Recognition of a tail tube protein by a designed minibinder

The target was a tail tube protein, a type of subunit that builds the tube of a phage tail. The sequence used may represent only one domain.

Target sequence: MAKGALQWDENTKRLYSVGVDRGVLYVMGDGGKYQDGVAWSGLTKVTESPEGAESNKKYADNRVYANIISTETFKGTIEAFYSPKEFDQCDGMAELTKGVMVTQQTRKKFGLCYRTLIGNDTDGTDHGSEIHLVYGATASPSSKDRETINESPEPASLSWSFDTEPVNVTGMKPTAHIVIRSTDVEKEKWTKLEEALYGKGDTGTGTEPKLPLPDEIKTLLQ

Starting binder, 88 residues: SGPMTKKEWEFVVRLGEKIAEKLKDEKYYRVILDIDEEGRVKMNVIIIGAIEPLSNRQLKRLYRKAGDDDKKIDRIAREIARRVRAKQ

Backbone model:
């Protein structure tokens, strides 16, 4: 029943994020396939913390005798005023009874799509956008990521850390994070990308929002 | 305060159901039961602008007031829903 273009809440202007928009959640179902996308209107920020290969030094007679390099991983933090019900199963919750959730349950993996502006530290190029795709994410408990609210009245804000599991990309190293810049893609293909990610048509009668795998993104943008 | 007894747990579950029913038309809500290693329960009732969680001790106190009386449980649920809405 998730056919059609996604809609985002219009009456939450104070809740409308500075930073990211057009969030879409794709819960991973059985068999490792993503389910149809669900709009995440409350999404306010995604902090990306890709960790590159790191050297871990071991000291001995001549100061260093081992250099251990770890594989780069993509990690991050999701911040939101609220989350869709579908995210509960990614957040370690299950419905106990009508409308009542319990914690400490198995967490489903998910994919995430969000849009950012193409920014700069100087003037001149902040009118494009980027679509970010995150694959194979697993969230950590939200109560663990309490943000420090300084001196102002605190808004209710939810936060999750996430790790990812990279996906194979033909001819490249596996990755969990793809960034697509609107200014690098022909308009017709950009439109096809948006229709794939966000769905097309009226709710209930259009096409479902889907999360294409990296190789499918390559095909779609060729 | 100590772990929830079976009857106290049943009360908390019913209370949670009634709160959820009274919040069903909100744009965003959750009723979340968080159970610790010792069997103590915390209930988080969230809409945009949540209240402080109800502690194990507070839930036990509410159980002593309402027991299995459905009308009393419903009254408590209405008051909690009202307070959660007032925090918006």
């Amino acid at each position: 029943m998730a056919k059609g273009a996604l809609q985002w809440d219009e009456n939450t202007k104070r809740l409308y994020s500075v930073g990211v928009d057009r969030g879409v959640l794709y819960v991973m179902g059985d068999g490792g396939k993503y389910q149809d996308g669900v709009a995440w209107s409350g999404l306010t920020k995604v902090t990306e913390s890709p960790e590159g290969a790191e050297s871990n030094k071991k000291y001995a007679d001549n100061r260093v005798y081992a250099n251990i390099i770890s594989t780069e991983t993509f990690k991050g933090t999701i911040e939101a005023f609220y989350s869709p019900k579908e995210f509960d199963q990614c957040d370690g919750m299950a419905e106990l009874t009508k409308g009542v959730m319990v914690t400490q349950q198995t967490r489903k993996k998910f994919g995430l799509c969000y849009r950012t502006l193409i920014g700069n530290d100087t003037d001149g190029t902040d009118h494009g956008s980027e679509i970010h795709l995150v694959y194979g994410a697993t969230a950590s408990p939200s109560s663990k990521d309490r943000e420090t609210i300084n001196e102002s009245p605190e808004p209710a804000s939810l936060s999750w850390s996430f790790d990812t599991e990279p996906v194979n990309v033909t001819g490249m190293k596996p990755t969990a994070h793809i960034v697509i810049r609107s200014t690098d893609v022909e308009k017709e293909k950009w439109t096809k990308l948006e229709e794939a990610l966000y769905g097309k048509g009226d709710t209930g009668t259009g096409t479902e929002p889907k999360l294409p795998l990296p190789d499918e993104i390559k095909t779609l943008l060729q | 305060s100590g772990p929830m007894t079976k009857k106290e747990w049943e009360f908390v579950v019913r209370l949670g159901e009634k709160i959820a029913e009274k919040l069903k038309d909100e744009k965003y809500y959750r009723v979340i039961l968080d159970i610790d290693e010792e069997g103590r329960v915390k209930m988080n009732v969230i809409i945009i602008g949540a209240i402080e969680p109800l502690s194990n001790r507070q839930l036990k106190r509410l159980y002593r007031k309402a027991g299995d009386d459905d009308k009393k449980i419903d009254r408590i649920a209405r008051e909690i829903a009202r307070r959660v809405r007032a925090k918006q």

All structures and outcomes were computed predictions, with no laboratory measurement behind them.

The starting site centred on an exposed strand of the target. The binder's first strand ran alongside it, with V31 and L33 forming backbone hydrogen bonds to target M101, and L33, D34 and I35 extending the bonding to target T103 and Q104. Binder V31 and L33 also rested against target V100, and I32 against M93. From the binder's first helix, W9 and V13 covered target L96, E17 hydrogen-bonded to T97, and A20 lay against G99. Nearby, binder Y28, R30 and I48 met the target segment from Y82 to D88.

Mutant 1. Y28→E had a strongly favorable effect on predicted binding. In a binder loop, the tyrosine had rested against target Y82 and S83, whereas the glutamate touched only Y82. Binder R30 also stopped packing against target D88, although their salt bridge remained. These contacts did not account for the gain, though a charged side chain may have suited a partly exposed position better than an aromatic ring. The mutant became the best design so far.

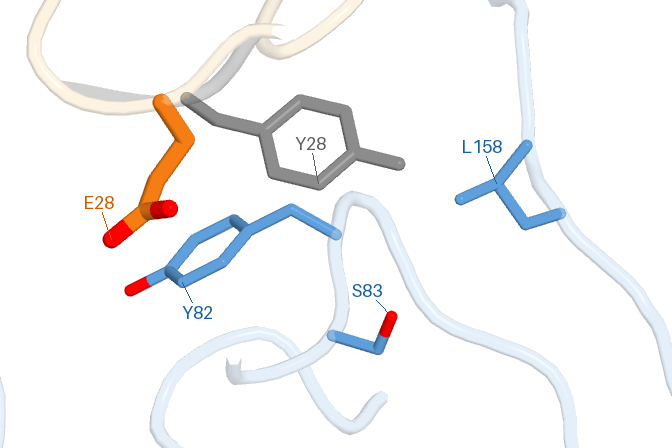
Y28→E near target Y82, S83 and L158, with the old side chain in gray, the new one in orange and target residues in blue. Each close-up shows one of several predicted models, with close polar atoms joined by dashes; the description keeps to bonds found in a majority of the models.

Mutant 2. With G49→L, the complex was predicted to form less readily. This binder loop glycine had only grazed target F81 and A156. Leucine settled against F81, and the backbone of binder Y29 gained a hydrogen bond to target K85. Glycine permits backbone angles that other residues resist, so a cost to the loop's shape may have outweighed the added contacts. The glycine was kept.

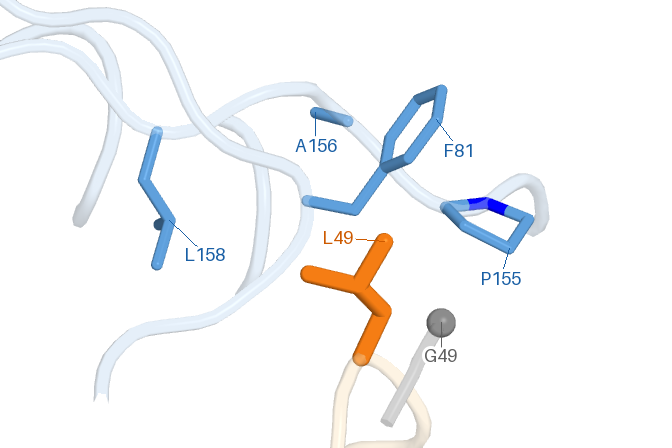
G49→L near target F81, P155, A156 and L158.

Mutant 3. The V13→L mutant showed essentially unchanged binding in the model. Both side chains reached from the binder's first helix to target L96, and elsewhere binder K27 came against target D9. Valine apparently supplied enough nonpolar surface already, and the substitution was not carried forward.

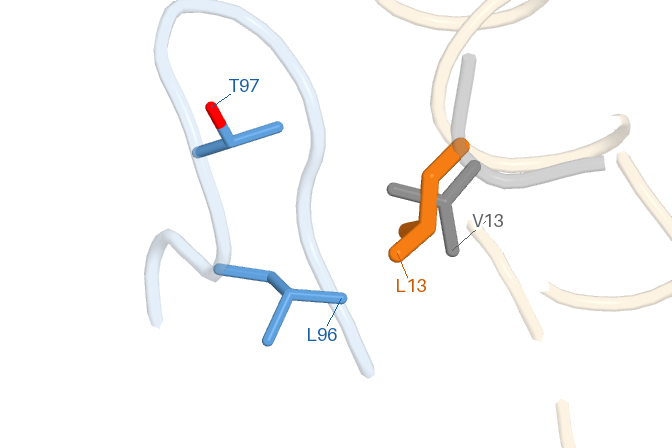
V13→L near target L96 and T97.

Mutant 4. Predicted affinity after E28→L was greatly reduced. Glutamate had lain against target Y82, but with leucine the binder could not be placed reliably on the target, so no new contacts could be read. Both tyrosine and leucine had now fared much worse than glutamate, suggesting that this loop position favored charge or strong polarity over hydrophobic surface. E28 stayed.

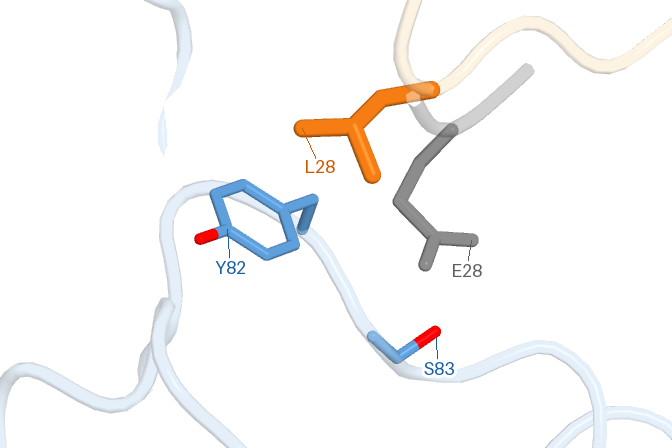
E28→L near target Y82 and S83.

Mutant 5. R30→Y sharply weakened predicted binding. From the binder's first strand, arginine had hydrogen-bonded to the backbone of target S83 and P84, leaned on K85 and formed a salt bridge with D88. The mutant yielded no trustworthy complex. Tyrosine has neither the positive charge nor the array of hydrogen-bond donors of arginine, and probably could not satisfy this cluster of oxygen atoms. The arginine was retained.

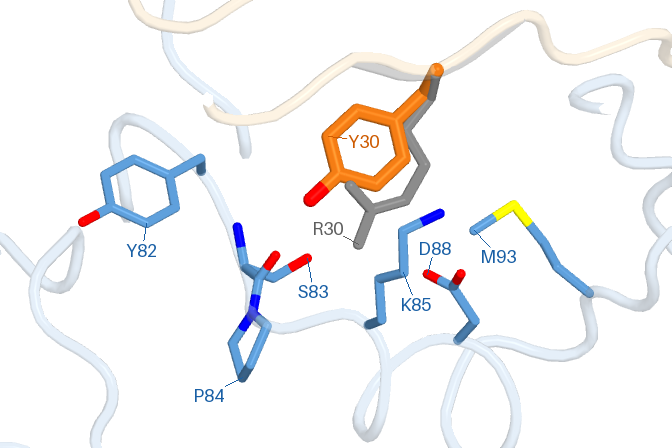
R30→Y, overlaid on the earlier design's pose, near target Y82, S83, P84, K85, D88 and M93.

Mutant 6. P53→V was favorable for predicted binding. The proline, in the binder's third strand, had made no lasting contact with the target. Valine nestled against R146, E147 and N150 on a short target helix. Binder K42, N44 and I51 gained contacts with target E147, R146 and N150, respectively, while binder V31 drew away from target V100. Valine suits a strand far better than proline, so it may have regularized the sheet as well as covering the carbon portions of these polar side chains. The design carrying Y28→E/P53→V became the best design so far.

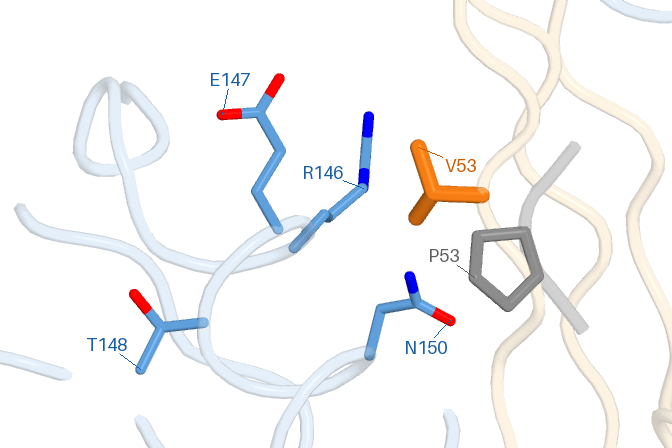
P53→V near target R146, E147, T148 and N150.

Mutant 7. With N44→E, the complex was expected to form about as readily as before. On the binder's second strand, glutamate preserved the asparagine's contact with target R146 and added a salt bridge to it, while binder I51 lost touch with target N150. Charged groups give up favorable hydration when they pair, which may explain why the bridge brought no net benefit. It was not adopted.

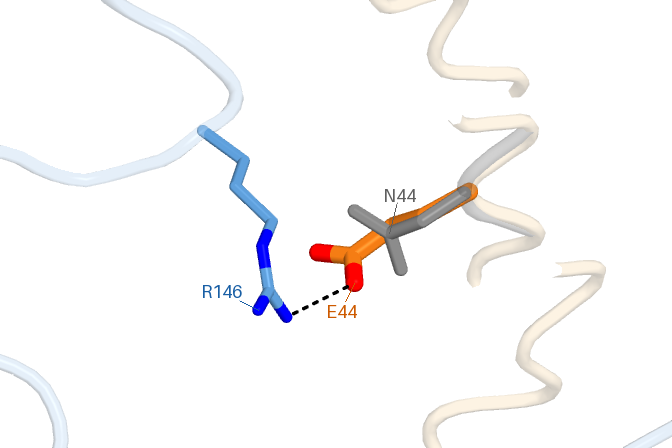
N44→E near target R146.

Mutant 8. G49→L, now made in the design containing V53, showed much poorer predicted binding. Here the glycine formed a backbone hydrogen bond with target A156. Leucine preserved that bond and again reached target F81. Binder R30 and V31 gained contacts with target K85 and V100, but binder K42 lost its salt bridge to target E147. As before, a side chain may have strained the loop, perhaps disturbing the neighboring strands. G49 remained.

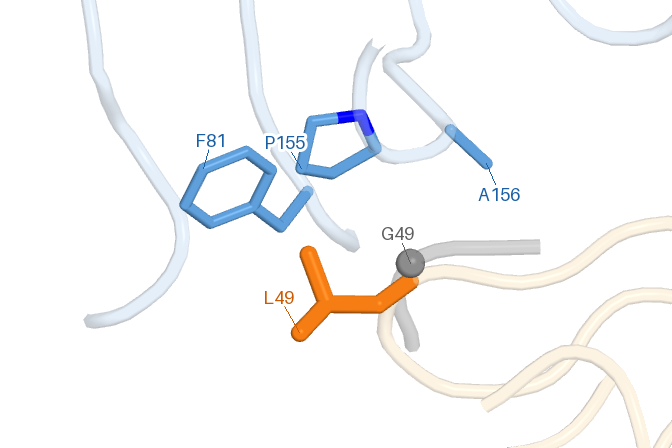
G49→L near target F81, P155 and A156.

Mutant 9. Computed affinity after V31→Y fell steeply. Both residues maintained the backbone hydrogen bond from the binder's first strand to target M101. Tyrosine added contact with target V100, while binder D34, farther along the strand, no longer rested against target T103. The large ring may have crowded the closely paired strands, although the contact changes were modest for so large a loss. Valine was kept.

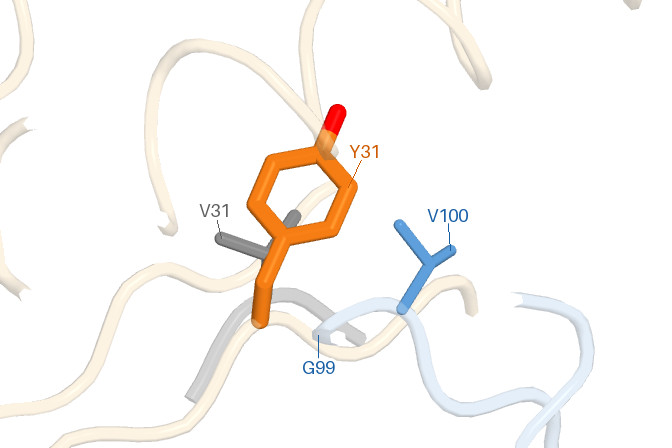
V31→Y near target G99 and V100.

Mutant 10. D68→T left predicted binding about as it was. Neither residue in this binder loop made a persistent contact with the target, and the only change was renewed packing of binder R30 against target D88. The position was probably too remote for its charge to matter, and the substitution was set aside.

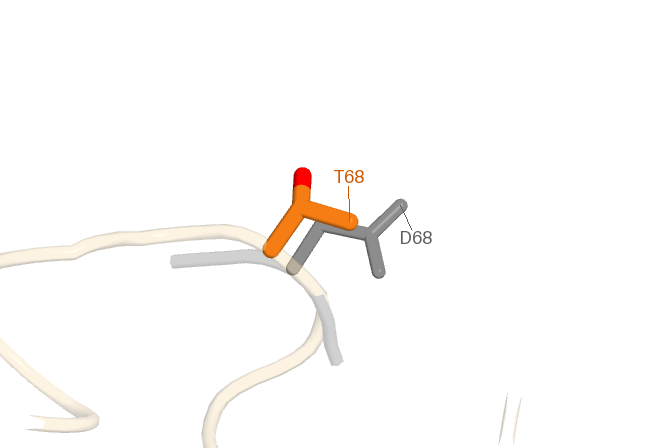
D68→T, with no target residue near enough to be drawn.

Mutant 11. I46→R was neutral for predicted binding. In the binder's second strand, isoleucine had touched target R146 and L158; arginine touched only L158. Binder N44 and V53 also lost contact with R146, and K42 stopped packing against target E147. Meanwhile, binder V31 gained a backbone hydrogen bond to target G99 and contact with V100, and binder R30 packed against target D88. Repulsion between the arginines may have loosened one side of the interface while gains on the other compensated. I46 was retained.

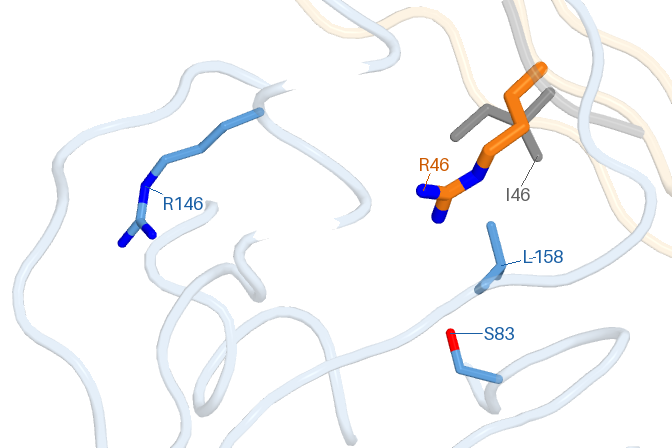
I46→R near target S83, R146 and L158.

Mutant 12. With V84→L, the complex was predicted to form about as readily. Neither side chain, in the binder's third helix, engaged the target. Elsewhere, the backbone of binder Y29 bonded to target K85, binder R30 approached that same positive residue, V31 met target V100, and K42 stopped packing against target E147. These shifts apparently amounted to little, and the substitution was not kept.

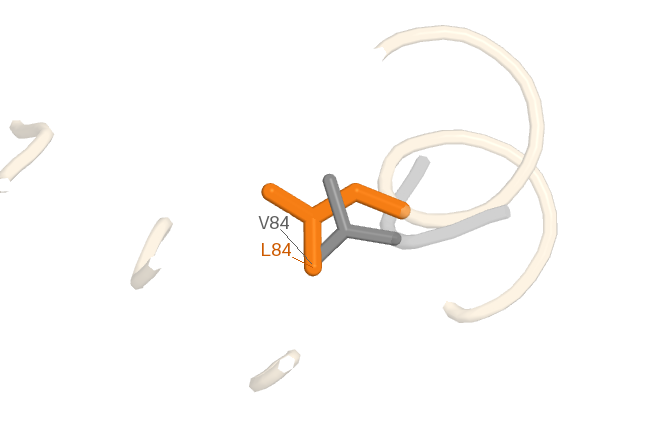
V84→L, with no target residue near enough to be drawn.

Mutant 13. The W9→F mutant showed no clear change in modelled binding. Phenylalanine lay against target L96 from the binder's first helix, as tryptophan had. The smaller ring seemed sufficient to cover this leucine, implying that the indole was not specifically required. Tryptophan stayed in place.

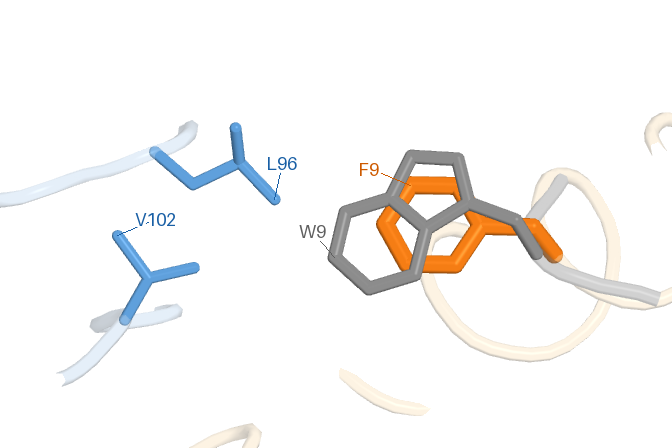
W9→F near target L96 and V102.

Mutant 14. Predicted affinity after I51→E was reduced. From the binder's third strand, isoleucine had fitted among target R146, I149, N150 and A156. Glutamate merely brushed R146, I149 and N150 and formed no salt bridge with the arginine. Binder K42 lost its bridge to target E147, although binder K27 and V31 gained contacts with target Y82 and V100. The recess appeared to need nonpolar filling despite its polar rim, and I51 was kept.

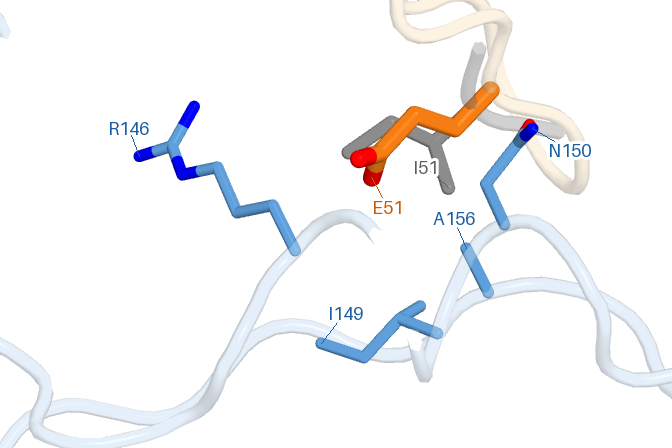
I51→E near target R146, I149, N150 and A156.

Mutant 15. I51→H greatly weakened predicted binding. Of the target residues that isoleucine had touched, histidine reached only I149. Binder K42 lost both its packing and its salt bridge with target E147, and binder N44 left target R146, while binder R30 gained contact with target K85. A flat, polar ring probably fitted the recess poorly, consistent with the preference for an aliphatic residue suggested by the glutamate mutant. Isoleucine again remained.

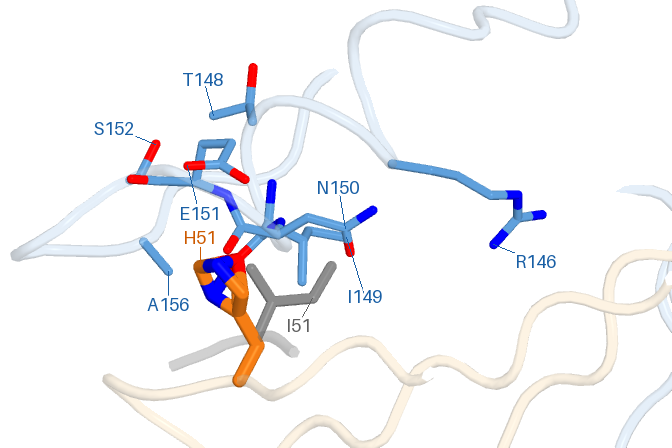
I51→H near target R146, I149, N150 and A156.

Mutant 16. V53→D was strongly unfavorable for predicted binding. Valine had lain against target R146, E147 and N150, whereas with aspartate the model found no dependable binding arrangement. A carboxylate here would probably have been shielded from water and repelled by E147. Like proline, aspartate is also a poor strand former, so local backbone shape may have contributed. V53 was retained.

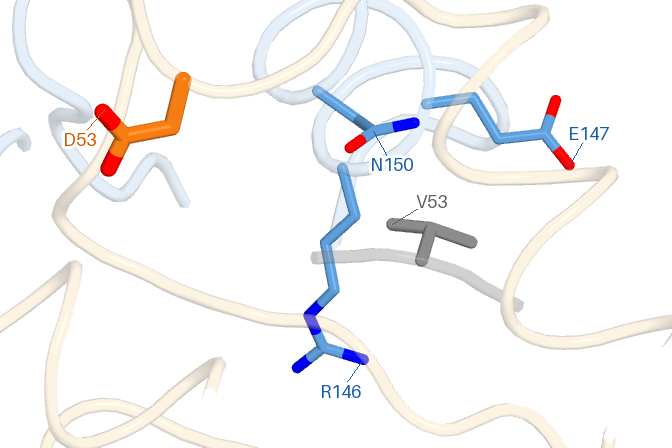
V53→D, overlaid on the earlier design's pose, near target R146, E147 and N150.

Mutant 17. With A20→W, the complex was expected to form less readily. Alanine in the binder's first helix had sat against target G99, and tryptophan extended that contact to K98. A glycine lets a partner approach the backbone closely, so the bulky ring may have hindered a snug fit despite touching more of the target. The alanine was kept.

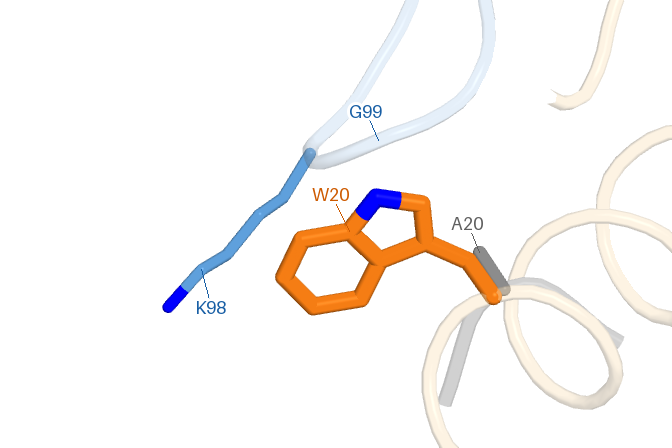
A20→W near target K98 and G99.

Mutant 18. The L33→Q mutant showed far poorer predicted binding. In the binder's first strand, leucine had pressed against target V100 while its backbone bonded to M101 and T103. With glutamine, the binder's placement became uncertain. Glutamine could in principle make the same backbone bonds, so the likelier cause was a polar amide in a hydrophobic setting, which could have disturbed the interface or the binder's own fold. The substitution was not carried forward.

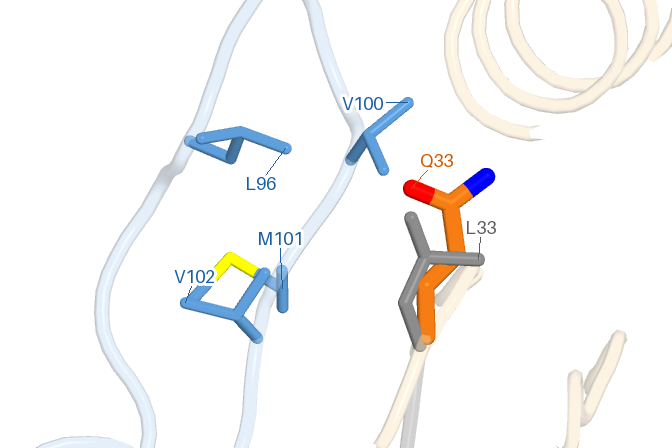
L33→Q, overlaid on the earlier design's pose, near target L96, V100, M101 and V102.

The best design overall carried Y28→E/P53→V. It was predicted to bind far better than the starting design, and its interface was modelled with confidence.

Final binder: SGPMTKKEWEFVVRLGEKIAEKLKDEKEYRVILDIDEEGRVKMNVIIIGAIEVLSNRQLKRLYRKAGDDDKKIDRIAREIARRVRAKQ

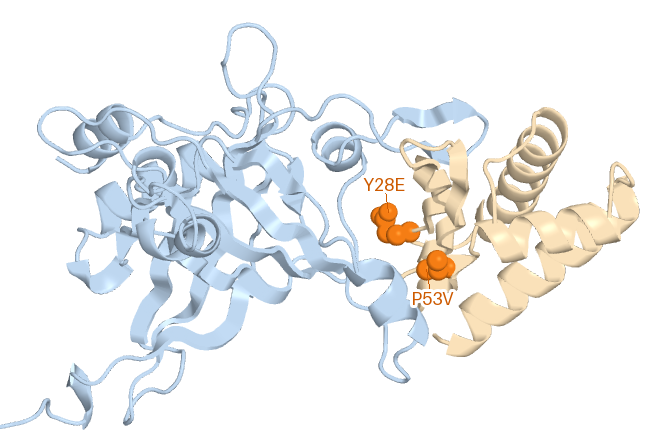
The whole final complex, with the target in pale blue, the binder in pale orange and the side chains that differ from the start as orange spheres.

The predictions favored a binder that paired a strand with target M101 to Q104 and supported it with well-fitted side chains. Along that binder strand, they favored leucine at 33 against target V100, a compact valine at 31, and arginine at 30 to engage target D88 and the backbone of S83 and P84. Glutamate was preferred at binder 28, beside target Y82. On the binder's first helix, either aromatic residue tested at 9 and either aliphatic residue at 13 served to cover target L96, while a small residue was favored at 20, opposite target G99.

At the target helix bearing R146 to N150, the predictions favored branched, nonpolar residues at binder 51 and 53, with glycine at 49 in the preceding loop. Binder K42 and K87 added polar links to target E147 and N150, though neither was tested by substitution. Positions 44 and 46 tolerated the charged residues tried.

The features to avoid were bulk at binder 20, 31 and 49, polar side chains at 33, 51 and 53, proline at 53, hydrophobic residues at 28, and loss of the arginine at 30. An added contact or salt bridge did not by itself improve predicted binding, and neither did the substitutions made away from the interface.